# Side-chain swaps in a nanobody against a VapC45 PIN-like domain

A surface that combines nonpolar side chains with charged ones poses a double problem: a binder must shield the former from water while leaving the latter solvated or paired. The site considered here, on the VapC45 PIN like domain-containing protein from Enterobacterales, has this mixed character.

Target sequence: MSLDTADFPLVWMRRNGRDTQAELAEFSALLARAEPFVLMTDRSVGDEGEEHDRDARTQVALWKRDNRAALKRWAKGMIMLEPDDAKRVAAEAFAEYGAKFWGYPILVAADEAAGRMLALTLLSK

Starting nanobody (VHH): QLQLVESGGGLVQAGGSMRLSCAASRNIGGYGVGWHRQAPGKQRELVAKILITYTDYADSVKGRFTISRDNTKNTVYLQMNSLKVEDTAVYYCAATFFFFGFDYWGQGTQVTVSS

Backbone model:
């Protein structure tokens, strides 16, 4: 996964990586900017057949614990773009579980224009 | 940590049916779950997935395989009908929670379809 900051404060998650530590290092660098941001993605949950590192959940949980204050302050949320109506309903339910884990809102939009509007709303809070 | 255990594999004649089970160590209602398979010498491929109530299938199995979930038993099933020799593979159950990929994998169960 790489974080594309060219459209900051909208930060696009481009591809899922297999190296959890590298992904968390990018996320740490993003938090170190000390500016509010919203994550954006157009990938559906479970579309990749890629396997993550063993213990990826544990690595992420420990990293999240160590970065809780920065996450709470700077990560205003995440927008998932899902144009398919049936997939969008499922993505919204899945996003509720993700939001509990990450501590920020995860919202689903049907297209990029709607997603950008939701992101601006999250940034205004 | 979520643990997944596959069962139900074995030997079956072509044209037959088989149901695989993926038992989870805790509630999986918020997880996306997929069945993958890997034949000898081939890349692992996603066969079927379920996210909440949404299901999707690889073209090679559409109409023959059905994925389903019983949250009261923390179990996901793969019903495989009209089995073909090319369905022979090790079948893996996988689940995802935070990354857009599968984070948890079972040990696999062998399915062998004889002609």
């Amino acid at each position: 996964m790489s974080l594309d900051t060219a459209d900051f404060p909208l930060v696009w998650m481009r591809r899922n990586g297999r190296d959890t530590q590298a992904e968390l290092a990018e996320f740490s660098a993003l938090l170190a900017r000390a500016e509010p941001f919203v994550l954006m993605t157009d990938r559906s949950v479970g579309d990749e057949g890629e396997e993550h590192d063993r213990d990826a959940r544990t690595q992420v949980a420990l990293w999240k614990r160590d970065n809780r204050a920065a996450l709470k302050r700077w990560a205003k949320g995440m927008i998932m773009l899902e144009p398919d109506d049936a997939k969008r309903v499922a993505a919204e339910a899945f996003a509720e579980y993700g939001a509990k884990f990450w501590g920020y809102p995860i919202l689903v939009a049907a297209d990029e224009a709607a997603g950008r509007m939701l992101a601006l709303t999250l940034l205004s809070k | 940590q979520l643990q997944l255990v596959e069962s139900g594999g074995g030997l079956v004649q072509a044209g037959g049916s088989m149901r695989l089970s993926c038992a989870a160590s805790r509630n999986i209602g918020g997880y996306g779950v997929g069945w993958h398979r890997q034949a000898p010498g081939k890349q692992r491929e996603l066969v079927a997935k379920i996210l909440i109530t949404y299901t999707d299938y690889a073209d090679s199995v559409k109409g023959r395989f059905t994925i389903s979930r019983d949250n009261t038993k923390n179990t996901v099933y793969l019903q495989m009908n009209s089995l073909k020799v090319e369905d022979t593979a090790v079948y893996y159950c996988a689940a995802t929670f935070f990354f857009f990929g599968f984070d948890y994998w079972g040990q696999g169960t062998q399915v062998t379809v004889s002609s």

All structures and binding effects described here are computed, and confirming them would take experiments. Each round modifies the incumbent, the best design so far. Residues are numbered sequentially along each chain, not by an antibody scheme.

## Round 1: I52W and F99T

Swapping I52W in CDR2 and F99T in CDR3 weakens predicted binding. One position gains a bulky ring and the other loses one, but neither the start nor the variant docks reliably enough to assign contacts.

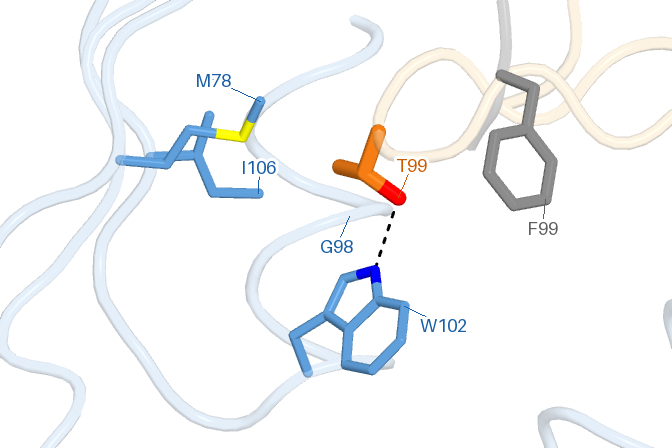
F99T near target M78, G98, W102 and I106, with the old side chain overlaid in gray, the new one in orange and target residues in blue. Dashes in these pictures mark polar contacts in a single prediction; the discussion ignores those that don't recur across predictions.

## Round 2: I52V and F100N

With I52V and F100N, the design comes out behind in the prediction. Both swaps remove nonpolar surface, a possible cause that the uncertain placement leaves untested.

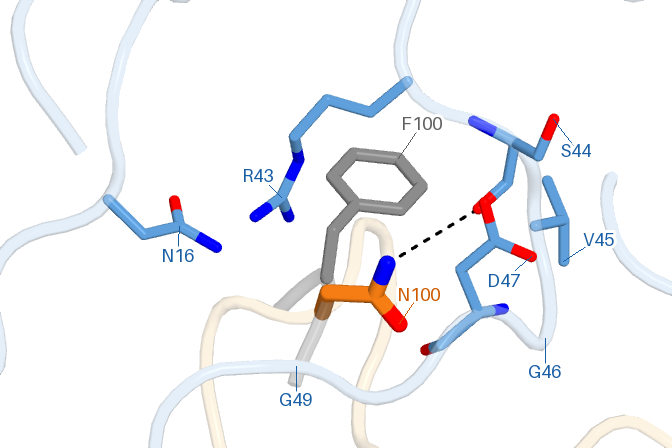
F100N beside target R43, S44, V45, G46 and D47.

## Round 3: R26G and L51M

Predicted affinity decreases with R26G and L51M. CDR1 loses a positive charge and CDR2 gains a more flexible side chain, with no dependable complex to show which matters.

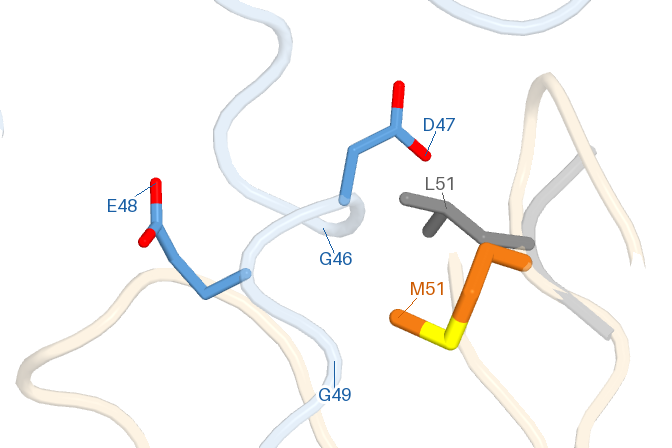
L51M near target G46, D47, E48 and G49.

## Round 4: L51M and F97L

Pairing L51M with F97L, which removes a CDR3 ring, also weakens predicted binding. Methionine is common to this round and the last, but it is never tested alone and its contacts are unresolved.

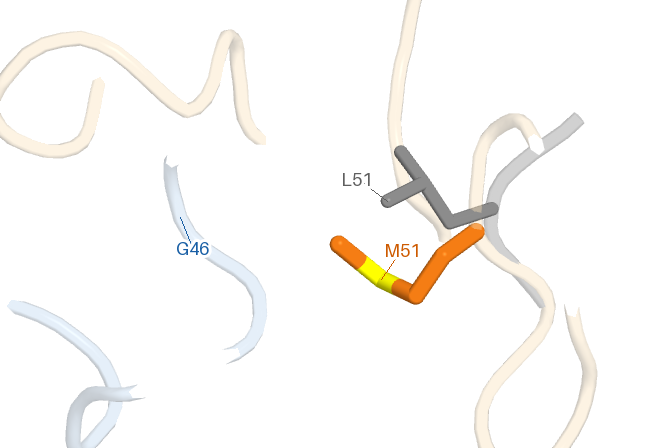
L51M next to target G46.

## Round 5: G29Y and F100V

G29Y and F100V put the design behind the start in the prediction. CDR1 trades a flexible glycine for an aromatic residue while CDR3 gives up a ring; how either meets the target is unclear.

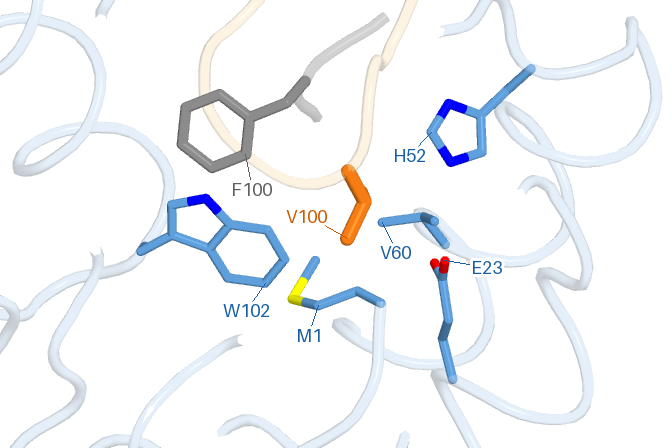
F100V with target E23, H52, V60 and W102.

## Round 6: G29R and F99Q

Predicted affinity is essentially unchanged by G29R and F99Q. Adding a charge to CDR1 and an amide to CDR3 leaves the docking unsettled, and neither swap is kept.

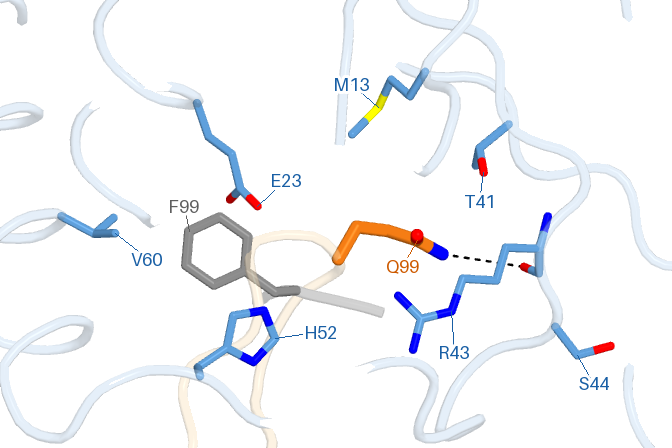
F99Q with target T41, R43, S44, H52 and V60.

## Round 7: R26D

R26D comes out level with the start in the prediction and is dropped. The sign of this CDR1 charge seems to matter little, at least while the binder has no defined position.

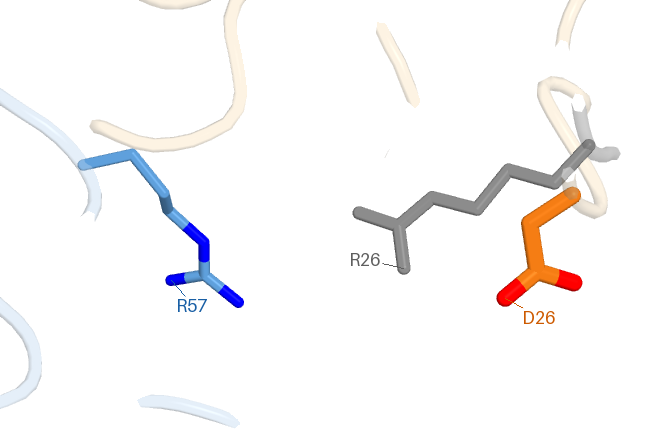
R26D near target R57.

## Round 8: G29A and I52A

Predicted binding is weaker with G29A and I52A, which add a methyl group in CDR1 and trim a branched side chain in CDR2. No trustworthy contacts explain the result, and the start remains the incumbent.

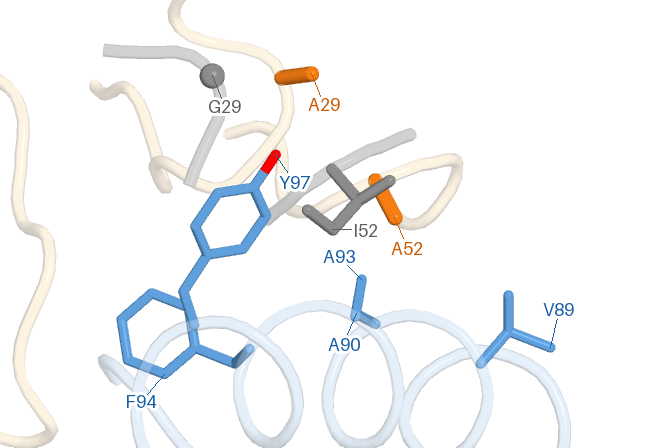
I52A and G29A with target A90, A93, F94 and Y97.

## Round 9: Y54W

Y54W, in CDR2, increases predicted affinity and gives a new incumbent. The complex is now well defined, with binder W54 resting against target helix residues A86 and K87. The broad indole may help by covering the alanine methyl and the hydrocarbon stem of the lysine, although the earlier tyrosine's contacts are unknown.

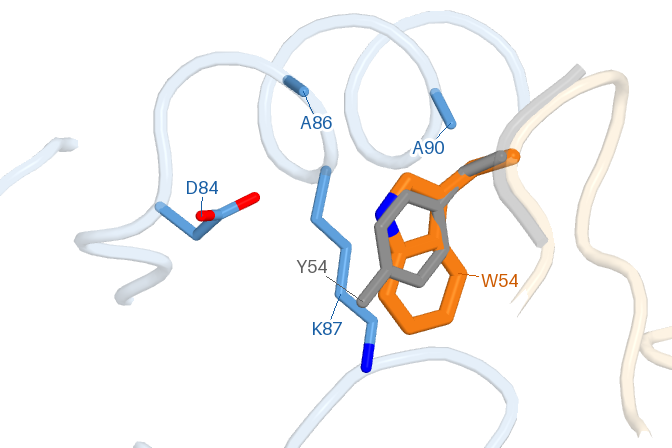
Y54W beside target D84, A86, K87 and A90.

## Round 10: L51F and D103S

The modelled interface deteriorates sharply with L51F and D103S. In the incumbent, binder L51 sits against target V45, A90 and F94, and binder D103 in CDR3 hydrogen-bonds to the backbone of target G49. The variant no longer docks reliably. Crowding by the rigid ring, loss of the hydrogen bond, or both could be responsible.

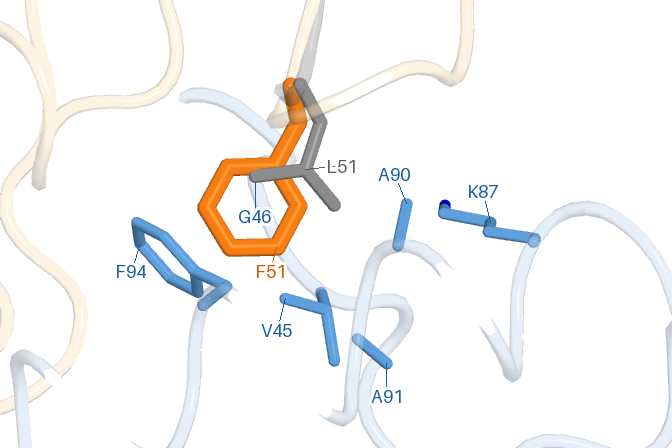
L51F overlaid on the earlier pose, among target V45, A90, A91 and F94.

## Round 11: G30P and F102W

G30P and F102W come out ahead in the prediction, and both are carried forward. In CDR1, G30 only grazes target F94 and Y97, whereas P30 lies against Y97; proline pairs well with aromatic faces and may also stiffen the loop. In CDR3, F102 contacts target A56 and V60, but its tryptophan replacement merely brushes target G49.

The binder also shifts. Its F97 reaches target Y97, and its L51 leaves target A90. Binder K49 moves its salt bridge from target D47 to E48, hydrogen-bonds to the G46 backbone and escapes the like charge of target K87. The gain may lie in this rearrangement and cannot be assigned to either swap.

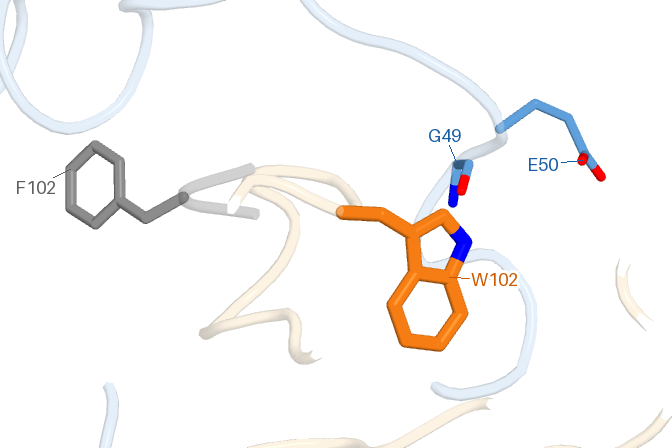
F102W near target G49 and E50, with the old binder overlaid on the new pose.

## Round 12: P30M and T96V

Predicted binding is much weaker with P30M and T96V. The incumbent sets binder P30 against target Y97 and binder T96, in CDR3, against target E48, while the variant has no clear placement. Methionine gives up proline's rigidity, and valine replaces a hydroxyl with a methyl near an acidic loop; either could contribute.

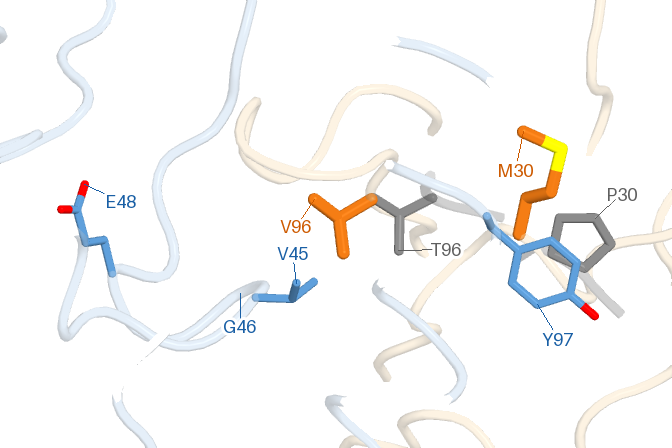
P30M and T96V with target V45, G46, E48 and Y97.

## Round 13: I52V and F100I

I52V with F100I falls far behind in the prediction. Beforehand, binder I52 covers target A90 and A93, and binder F100 lies against target R57, V60 and F101; afterwards the docking is uncertain. Both replacements are still nonpolar, which suggests that size or shape matters at one or both positions.

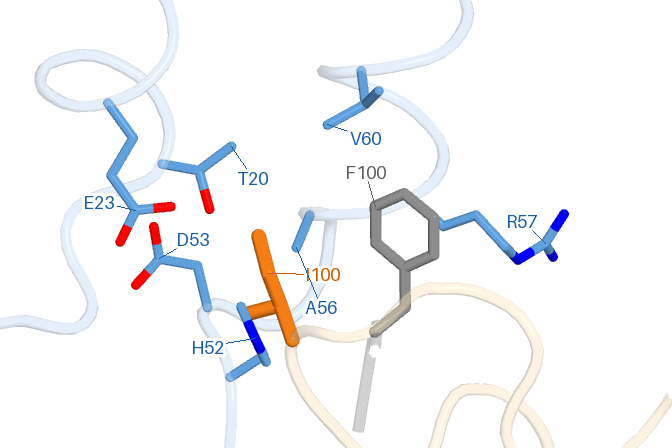
F100I overlaid on the earlier pose, near target H52, A56, R57 and V60.

## Round 14: W54Y and F99L

The modelled interface improves with W54Y and F99L, and this pair joins the incumbent. Binder W54, by now against target G46 and K87, gives way to a tyrosine against A86 and K87, so tryptophan is not required in this background. Binder F99 contacts target R43, S44, M80 and F94, whereas L99 contacts R43, V45 and M80 and forms a backbone hydrogen bond to R43.

Elsewhere, binder I52 gains target F94 and binder W102 gains target G46, while binder K49 loses its salt bridge to target E48. The smaller leucine may let CDR3 settle closer, though its effect is not isolated.

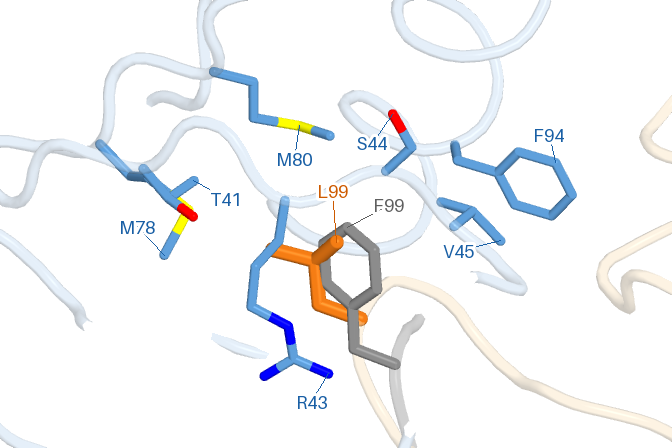
F99L among target R43, S44, V45, M78, M80 and F94.

## Round 15: L51W

L51W alone greatly decreases predicted affinity. Leucine touches target V45 and F94; tryptophan keeps these and adds S44, A90 and A91, but the binder moves. Its I52, F97 and F98 lose target F94, R57 and M78 respectively, with F97 now meeting target F94 and F98 meeting target R57 and F101. The indole appears too large, gaining local contact at the expense of the overall fit.

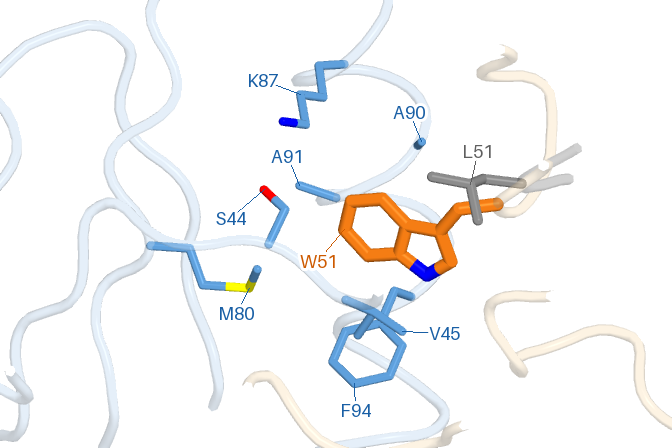
L51W among target S44, V45, A90, A91 and F94.

## Round 16: L99A

With L99A, predicted binding is far weaker. Binder L99 lies against target R43, V45 and M80, and the alanine variant has no dependable docking. Alanine could in principle make the same backbone hydrogen bond to R43, so the missing side-chain bulk is the likely cause.

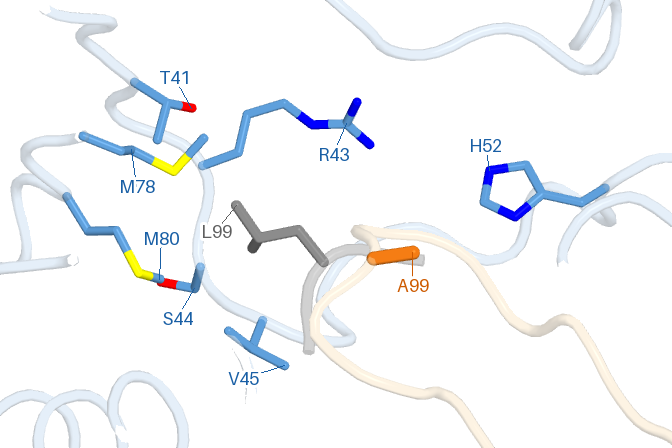
L99A with target R43, S44, V45, M78 and M80.

## Round 17: G29R and T96A

Predicted affinity increases with G29R and T96A, and both are kept. Binder G29 skims target Y97, and R29 only lightly touches F94 and Y97. Binder T96 is marginally in contact with target V45 and G46, and A96 with V45 alone. Binder L99 gains target S44, while binder K49 loses its hydrogen bond to target G46. These small changes do not clearly explain the gain.

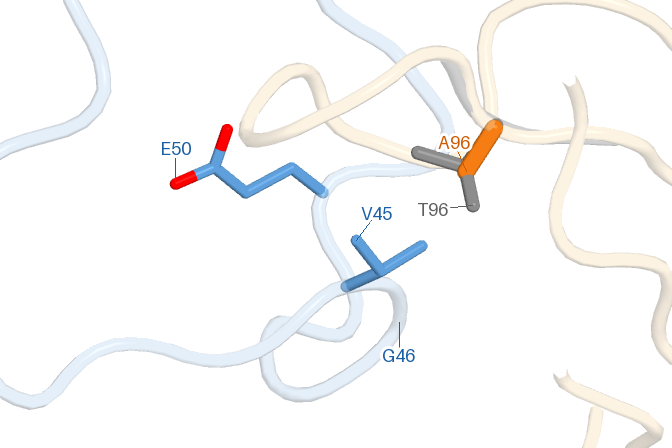
T96A near target V45, G46 and E50.

## What the predictions favor at this site

The best design is that of round 17, which comes out far ahead of the start in the prediction and has a well-defined modelled interface. It carries G29R, G30P, T96A, F99L and F102W, with position 54 back at tyrosine.

Final sequence: QLQLVESGGGLVQAGGSMRLSCAASRNIRPYGVGWHRQAPGKQRELVAKILITYTDYADSVKGRFTISRDNTKNTVYLQMNSLKVEDTAVYYCAAAFFLFGWDYWGQGTQVTVSS

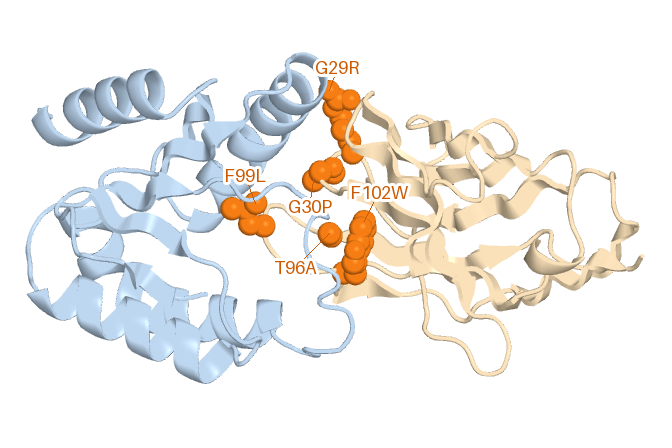
The final complex, with the target in pale blue, the binder in pale orange and side chains that differ from the start as orange spheres.

The predictions favor a nonpolar CDR3 laid across the target's helices and strands. Binder F97 meets target R57, Y97 and F101; binder F98, never swapped, sits among target M78, M80, F94, G98, W102 and I106; and binder F100 covers target R57, V60, F101 and W102. Leucine suits binder position 99, where it contacts target R43, S44 and M78 and makes a backbone hydrogen bond to R43.

Around this core, the favored binder has proline at 30 against target Y97, leucine at 51 against V45 and F94, isoleucine at 52 against A90, A93 and F94, and an aromatic residue at 54 against A86 and K87. The target's acidic loop takes polar partners: binder K49 and framework R44 form salt bridges with D47 and E51 respectively, and binder W102 hydrogen-bonds to the E48 backbone.

The clearest choices to avoid are tryptophan at binder position 51 and alanine at 99, each tested alone. Every replacement of binder I52, F100 or P30 also comes out behind in the prediction, though always alongside another swap. Overall, the predictions favor nonpolar side chains matched in size to the available space, bordered by positive charges facing the acidic loop.